Side-chain changes in a minibinder against yeast ATG10

The target is the ubiquitin-like-conjugating enzyme ATG10 from Saccharomyces.

Target sequence: MIPYQEWHSQLQSLYDSQIFHNWALCQDVHLNDEKDGLLLRLIPTRQLQKNTERIENKLLNHIELYLTYSKVYNEPLLLLRIWEEKSIDGIPMTKLMLPTDIESLLDVQGKFQLGLDTIINLEGSVWYSFHPCDTSCIVGDQAEFMSTYLRRWVSIFIFSWLGYEDS

Starting binder sequence: MDEEVKKAVKAFKEYLKKEGKEGEKEISPREFAKFLNEVKDKGLPVPLDLFDKFYAKAKKFFKQ

Predicted complex (target, then binder):
């Protein structure tokens, strides 16, 4: 668990460090008005693209991550949307990937237990949430390590899955 | 860092053997992070704020 004030302070610090802006996959970084939520727009990894084409015969356009805070669990909350390319009557379009397809894709890529919650966020938009079990055991939330909690959380649940390289 | 990663992978393989999971083909990032967090006070060098880079190398050494 992490207190909200620590979350807010550490998210701001992480944003100011430019770690997301320097992330090679990251096209856009947006901190919300309250500065307690972070939207990331990412280019899919080469491996994720290959797996999607092989398993589902689909082409990915981009991935959106929304990193926010759960006041219910006192933990970071990761929201995910994946956009696929589709041609309708010869017109190229982007389409939101269906939840069951996302689950299949993530099952191949990682070992996260997916919480299948529909969350209305940002003007009625639908997102899919991750709720990893054992966050305290995985990240470590003891007082002597609290100052690096969010950096460790992001490294474990975001960067290890998608791959981090400086741009 | 390579020597620290090899040491951690060796220790993690022993951990998996103890847990009856010796046949695992890949390192779960969740299980590896949990393992590293449990042993951080036992003298293994673990750069938890650099887990993504540590894990990327660990995946390579685990397959060897």
């Amino acid at each position: 668990m992490i207190p909200y004030q620590e979350w807010h302070s550490q998210l701001q610090s992480l944003y100011d460090s430019q770690i997301f802006h320097n992330w090679a996959l990251c096209q856009d970084v947006h901190l919300n008005d309250e500065k307690d939520g972070l939207l990331l727009r990412l280019i899919p990894t080469r491996q994720l693209q290959k797996n999607t084409e092989r398993i589902e015969n689909k082409l990915l356009n981009h991935i959106e991550l929304y990193l926010t805070y759960s006041k219910v669990y006192n933990e970071p909350l990761l929201l995910l949307r994946i956009w696929e390319e589709k041609s309708i009557d010869g017109i190229p379009m982007t389409k939101l990937m269906l939840p069951t397809d996302i689950e299949s894709l993530l099952d191949v890529q990682g070992k996260f237990q997916l919480g299948l919650d529909t969350i209305i966020n940002l003007e009625g938009s639908v997102w899919y949430s991750f709720h990893p079990c054992d966050t305290s055991c995985i990240v470590g939330d003891q007082a002597e390590f609290m100052s690096t909690y969010l950096r460790r959380w992001v490294s474990i649940f975001i960067f290890s899955w998608l791959g981090y390289e400086d741009s | 860092m390579d020597e620290e990663v090899k040491k951690a992978v060796k220790a993690f393989k022993e951990y998996l053997k103890k847990e009856g999971k010796e046949g695992e083909k890949e390192i779960s990032p969740r299980e590896f992070a949990k393992f590293l967090n449990e042993v951080k006070d036992k003298g293994l060098p673990v750069p938890l704020d650099l887990f993504d880079k540590f894990y990327a190398k660990a995946k390579k050494f685990f397959k060897q």

Every structure and outcome here is computed, with a predicted interface score standing in for an experiment.

The first step is R30F, in helix 2 of the binder, and it is predicted to strengthen binding. Arg30 forms a salt bridge with the target's Asp134 and rests against its Ile138. Phe30 gives up the salt bridge, keeps Ile138, and also reaches the target's Phe112, Ile156 and Phe157. These side chains are all nonpolar, so covering them with an aromatic ring is probably worth more than the lost charge pair. This design becomes the baseline, against which later changes are made and judged until one improves on it.

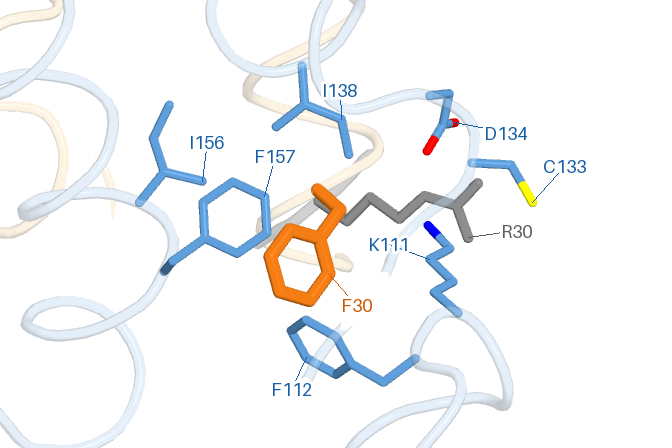
R30F, with the old side chain in gray, the new one in orange, and target residues including Phe112, Asp134, Ile138, Ile156 and Phe157 in blue. In every panel, a dashed line is a polar contact in that particular model; only those that persist from model to model count as bonds in the text.

P29S, one position earlier in helix 2, comes out behind in the prediction. Pro29 only grazes the target's Ser160, and serine makes similarly faint contact with Ser160 and Phe112. The contacts do not explain the loss, though the rigid proline ring may help shape this part of the binder. Pro29 stays.

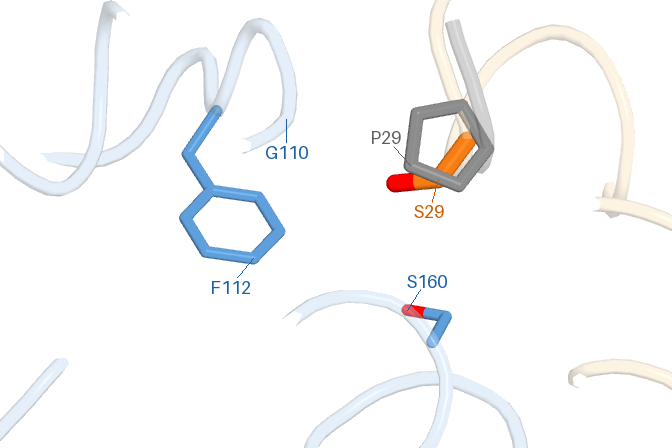
P29S beside the target's Gly110, Phe112 and Ser160.

With N37F, also in helix 2, predicted affinity decreases. Asn37 hydrogen bonds to the target backbone at Ile138 and Val139. Phenylalanine lies against the target's Gly140, Gln142 and Phe145, but its ring cannot replace those bonds. Exposed backbone seems to want a polar partner here, and the baseline keeps asparagine.

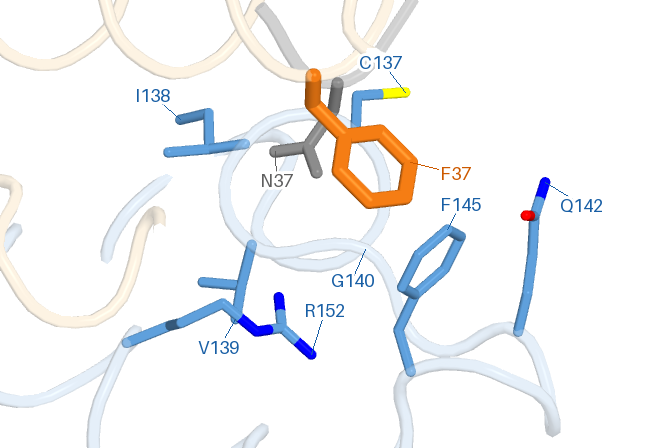
N37F with the target's Ile138, Val139, Gly140, Gln142 and Phe145.

K40M/F51Y changes a loop residue and a helix 3 residue, and is predicted to impair binding severely. Lys40 leans on the target's Phe145, whereas Met40 finds no lasting partner. Tyr51 keeps the backbone hydrogen bond to the target's Ser155 and the packing against Ser155 and Ile156, but loses Ser160. The binder also shifts, and its Phe30 leaves the target's Ile138. The added hydroxyl may not fit a snug site, but either change could be responsible. Neither is kept.

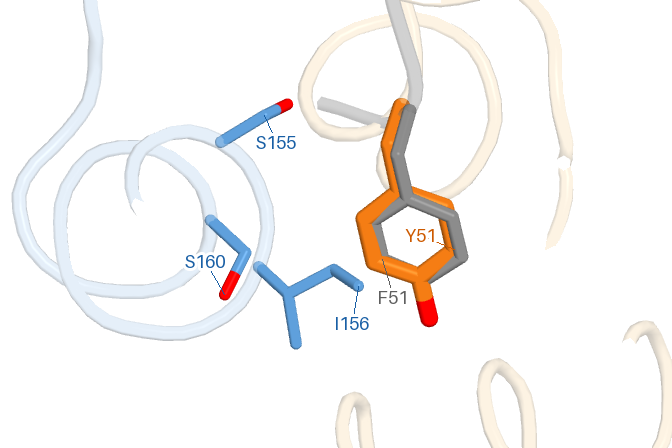
F51Y next to the target's Ser155, Ile156 and Ser160.

The loop change L48E leaves predicted affinity about the same. Like leucine, glutamate lies against the target's Arg152, and it adds a hydrogen bond to Thr148. Elsewhere, the binder's Ala33 gains contact with the target's Ile138, and the binder's Asp49 with the target's Arg151. Extra contacts need not bring a net gain, perhaps because a carboxylate pays to shed its water. Leu48 remains.

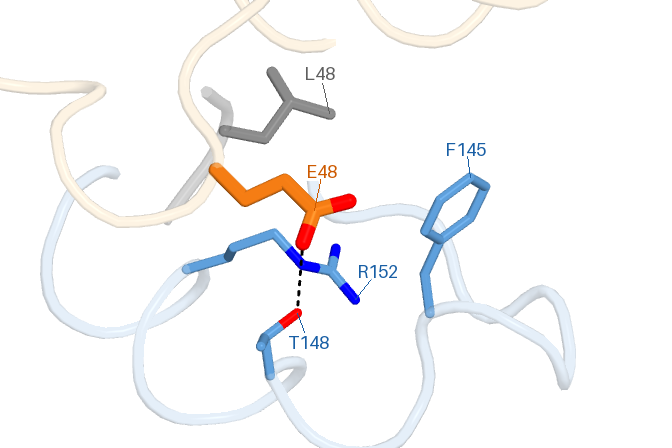
L48E near the target's Phe145, Thr148 and Arg152.

K40G, in the loop after helix 2, is predicted to weaken binding. Glycine has no side chain to lay against the target's Phe145, and a new contact between the binder's Asp49 and the target's Arg151 does not compensate. Both replacements of Lys40 lose Phe145, which suggests that this contact is useful, although glycine may also loosen the loop. The baseline is unchanged.

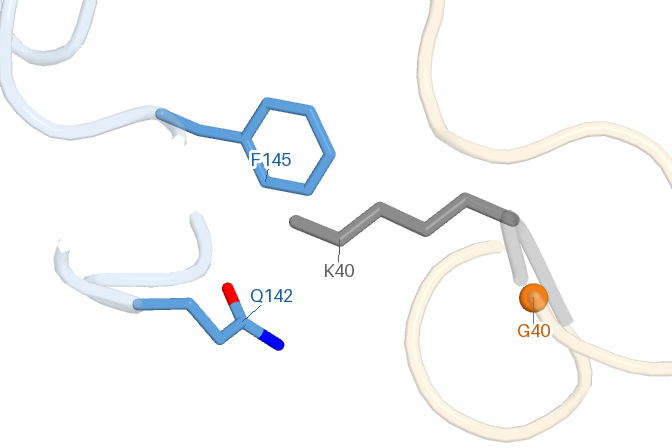
K40G with the target's Gln142 and Phe145.

D49W/F51L, where the loop meets helix 3, is far inferior by the score and is dropped. In the baseline, Asp49 makes a backbone hydrogen bond to the target's Arg151, while Phe51 sits against the target's Ser155, Ile156 and Ser160. The variant cannot be placed reliably on the target, so there are no new contacts to interpret. Leucine may underfill the phenylalanine site, or tryptophan may crowd the loop.

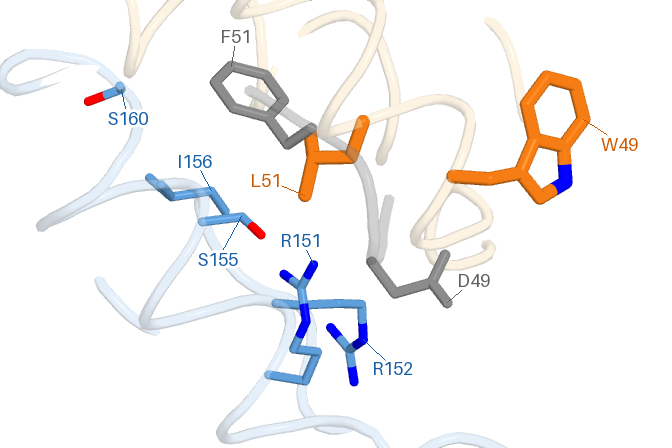
D49W/F51L with the target's Arg151, Arg152, Ser155, Ile156 and Ser160.

K34Q is a single change in helix 2, and predicted affinity decreases sharply. Lys34 forms a salt bridge with the target's Asp134 and runs along Cys137 and Ile138. Glutamine is polar but uncharged, and with it the prediction finds no convincing way to dock the binder. Since R30F has already removed the other salt bridge to Asp134, the positive charge at 34 is probably an important anchor. Lysine is retained.

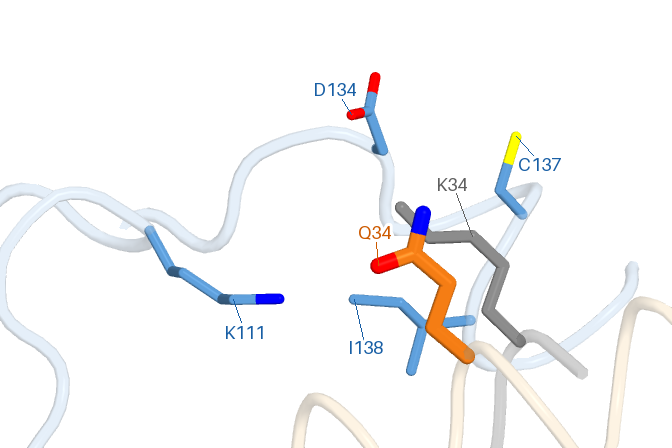
K34Q beside the target's Lys111, Asp134, Cys137 and Ile138.

D49K/L50E changes two adjacent loop residues and is predicted to improve binding. Lys49 keeps the backbone hydrogen bond to the target's Arg151 and now also packs against Thr148 and Arg151. Position 50 only brushes the target's Arg151 and Ser155, before and after. A lysine next to an arginine looks unfavorable by charge, but its long hydrocarbon stem offers surface that aspartate lacks. That is a plausible source of the gain, though the step does not separate the two changes. Both enter the baseline.

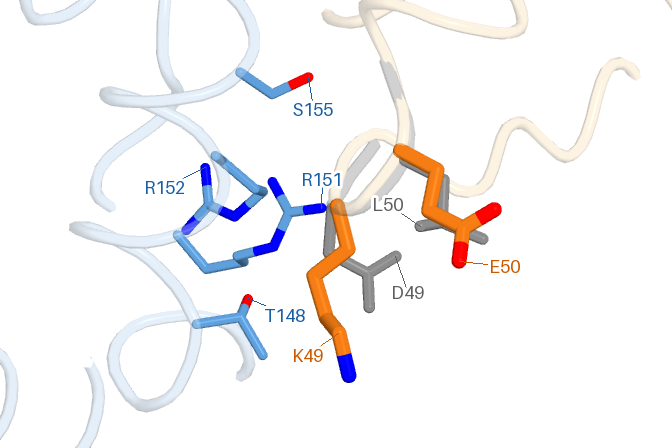
D49K/L50E with the target's Thr148, Arg151, Arg152 and Ser155.

Y55Q, in helix 3, comes out far behind in the prediction. Tyr55 rests on the target's Ser160, and with glutamine the modelled complex is too uncertain to read. That modest contact hardly accounts for so large a loss, so the ring may also support the binder's own fold. Tyr55 stays.

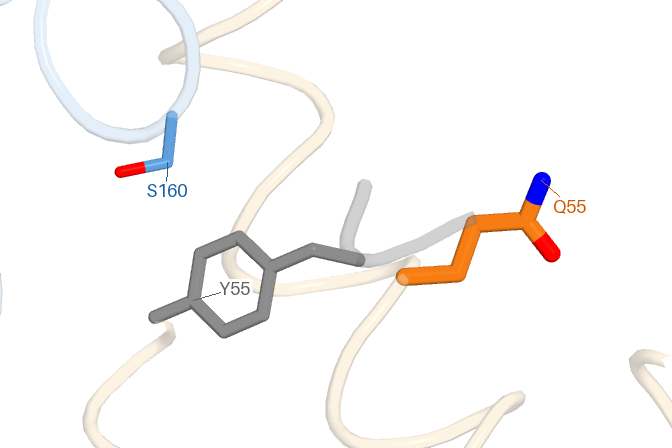
Y55Q near the target's Ser160, with the variant laid onto the earlier design's pose.

K21R/K34R swaps lysine for arginine in a loop and in helix 2, and predicted affinity increases. Position 21 has no stable contact with the target in either form. Arg34 keeps the salt bridge to the target's Asp134 and the packing on Cys137 and Ile138, while the binder's Asp52 gains contact with the target's Ser160. Arginine's broad charged group may pair better with the aspartate, but an indirect contribution from Arg21 cannot be excluded. Both changes are carried forward.

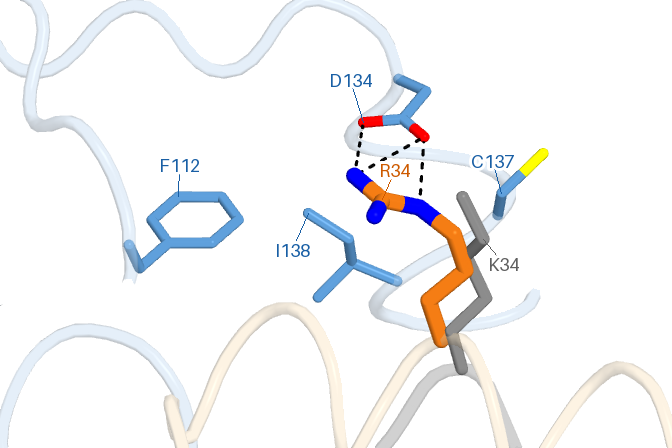
K34R with the target's Phe112, Asp134, Cys137 and Ile138.

N37L/D52A, spanning helices 2 and 3, is predicted to weaken binding greatly. Leu37 touches the target's Cys137, Ile138 and Gly140 but loses the hydrogen bonds that Asn37 makes in this baseline, to the backbone of Cys137 and Ile138. Ala52 keeps a backbone hydrogen bond to the target's Ser155 and contact with Phe159, but loses the side-chain bond to Ser155 and contact with Ser160. The binder shifts, gaining the target's Phe130 and Lys111 while its own Pro47 and Lys49 lose packing. Removing polar anchors from both helices probably lets it slip, and the pair is rejected.

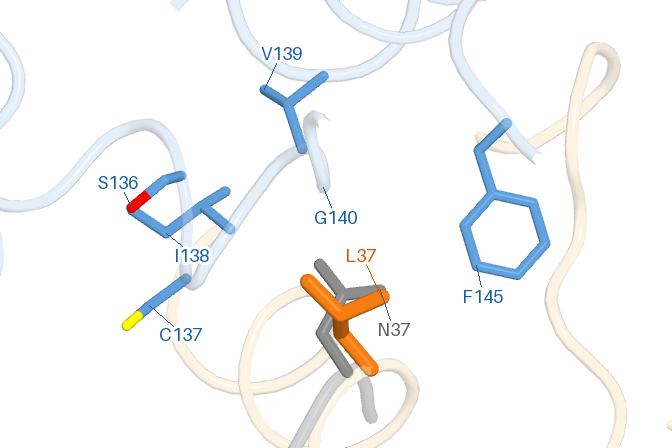
N37L among the target's Cys137, Ile138, Val139 and Gly140.

For the loop changes V46K/E50K, the prediction is essentially a tie. Position 46 trades a glancing contact with the target's Phe145 for one with Gln142, and position 50 stays at the fringe of the target's Arg151 and Ser155. The binder's Phe30 loses the target's Leu114 with no evident net cost. Both changed positions appear tolerant, even of a charge reversal at 50, and the baseline keeps Val46 and Glu50.

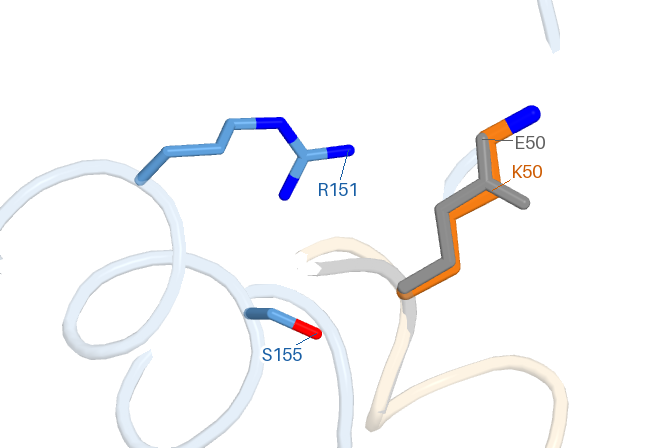
E50K near the target's Arg151 and Ser155.

With A33G/F51W, in helices 2 and 3, predicted affinity decreases steeply. Ala33 fits against the target's Ile138 and Ile156, whereas glycine scarcely reaches the surface. Trp51 contacts the target's Ser155 and Ile156 but loses Ser160 and the backbone hydrogen bond to Ser155. The binder's Lys40 and Leu48 gain contacts, while its Phe30 and Pro47 lose some. Glycine may leave a gap and destabilize the helix, and tryptophan may be too bulky, but their shares are unknown. Neither is adopted.

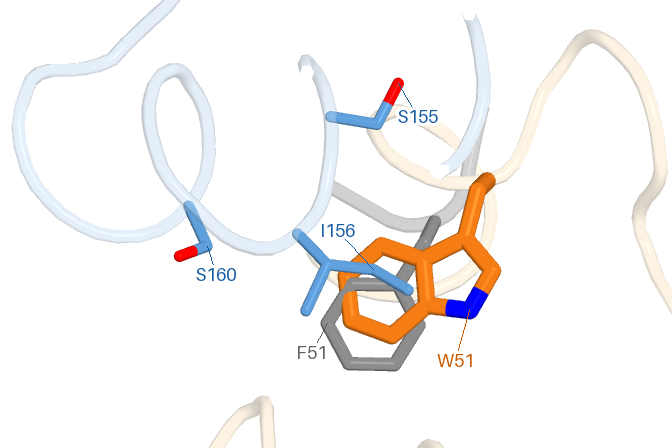
F51W beside the target's Ser155, Ile156 and Ser160.

N37V/P47M, in helix 2 and the following loop, is inferior by the score. Val37 touches the target's Ile138 but has no side-chain group to bond with its backbone. Pro47 nestles against the target's Phe145 and Arg152, while methionine only skims Val139, Gly140 and Arg152. The binder's Phe30 gains the target's Trp161, and its Arg34 loses the target's Cys137. The result fits the other nonpolar replacements of Asn37, though losing the proline may matter too. The baseline stands.

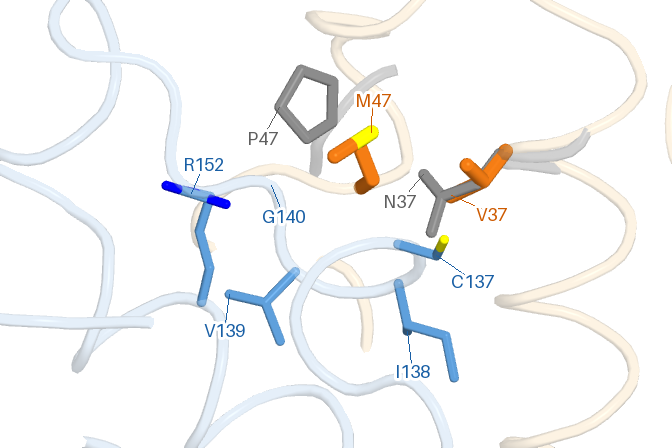
N37V/P47M with the target's Cys137, Ile138, Val139, Gly140 and Arg152, the old binder laid onto the new pose.

E24K/R34M, in a loop and helix 2, is predicted to impair binding heavily and is discarded. Glu24 has only marginal contact with the target's Lys111, whereas Arg34 holds the salt bridge to the target's Asp134. No trustworthy arrangement of the complex emerges for the variant. Methionine offers length without charge, so the resemblance to K34Q points to the missing salt bridge, without ruling out an effect of E24K.

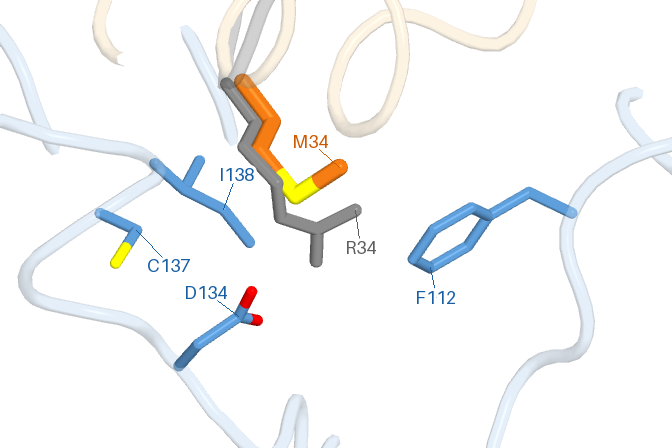
R34M with the target's Phe112, Asp134, Cys137 and Ile138, the variant laid onto the earlier design's pose.

K49R, in the loop before helix 3, comes out behind in the prediction. Arginine preserves the packing on the target's Thr148 and Arg151 and the backbone hydrogen bond to Arg151, but loses the one that Lys49 makes to the target's Ser155 in this baseline. The binder's Pro47 also leaves the target's Phe145 and Arg152, although its Lys40 and Leu48 gain contacts. The bulkier tip seems to reseat the loop less favorably despite the identical charge, so Lys49 remains.

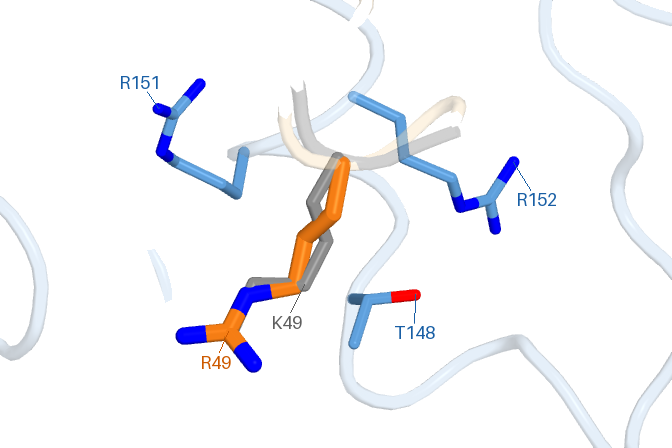
K49R next to the target's Thr148, Arg151 and Arg152.

D52W/Y55L, both in helix 3, is predicted to weaken binding. Trp52 spreads over the target's Ser155, Phe159 and Tyr164 but forfeits the hydrogen bonds to Ser155, and Leu55 hardly reaches the target's Ser160. The binder moves: its Phe30 and Leu48 gain contacts, but its Asn37 loses the bond to the target's Ile138 and its Pro47 loses its packing. Added nonpolar surface apparently does not repay these losses, and neither change is kept.

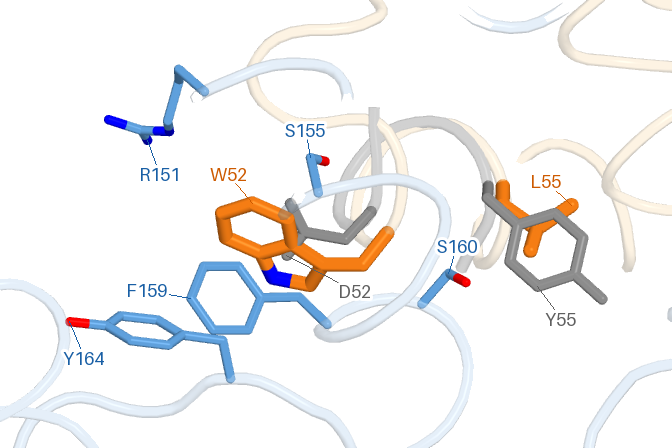
D52W/Y55L with the target's Ser155, Phe159, Ser160 and Tyr164.

The best design of the series carries K21R/R30F/K34R/D49K/L50E. It is predicted to bind far better than the start, and its interface is modelled with confidence.

Final binder sequence: MDEEVKKAVKAFKEYLKKEGREGEKEISPFEFARFLNEVKDKGLPVPLKEFDKFYAKAKKFFKQ

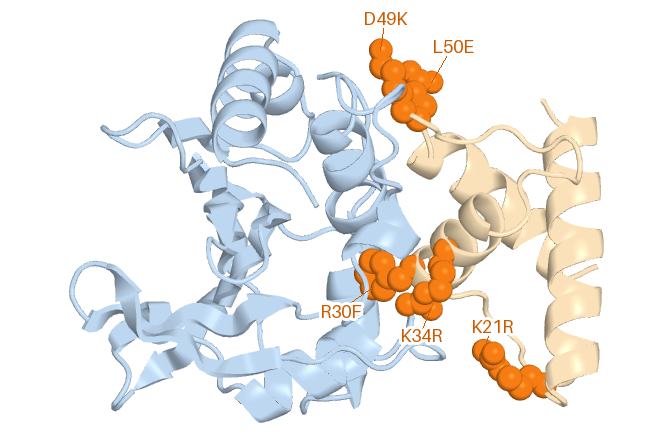
The whole final complex, with the target in pale blue, the binder in pale orange, and side chains that differ from the start as orange spheres.

On the binder's helix 2, the predictions favor phenylalanine at 30 to cover the target's nonpolar patch of Phe112, Leu114, Ile156 and Phe157, with alanine at 33 against the target's Ile138 and Ile156. They favor a positive charge at 34 for the target's Asp134, supplied by arginine in the best design, and asparagine at 37 to bond with the target backbone around Ile138.

In the binder's loop and helix 3, they favor keeping Lys40 and Pro47, with lysine at 49 lying along the target's Thr148 and Arg151. The binder's Phe51, Asp52 and Tyr55 hold the target helix from Ser155 to Ser160 through aromatic packing and hydrogen bonds, although the evidence for 33, 47, 51 and 52 comes only from paired changes. The binder's Lys53 bonds to the backbone of the target's Tyr164 but is never varied, and binder positions 46, 48 and 50 appear to allow some freedom.

The predictions argue against a neutral residue at 34, a nonpolar one at 37, resizing Phe51, removing the ring at 55, serine at 29 and arginine at 49. Overall, they reward nonpolar bulk where it meets this target's nonpolar patch, and disfavor it where it displaces hydrogen bonds to the target's backbone or Ser155.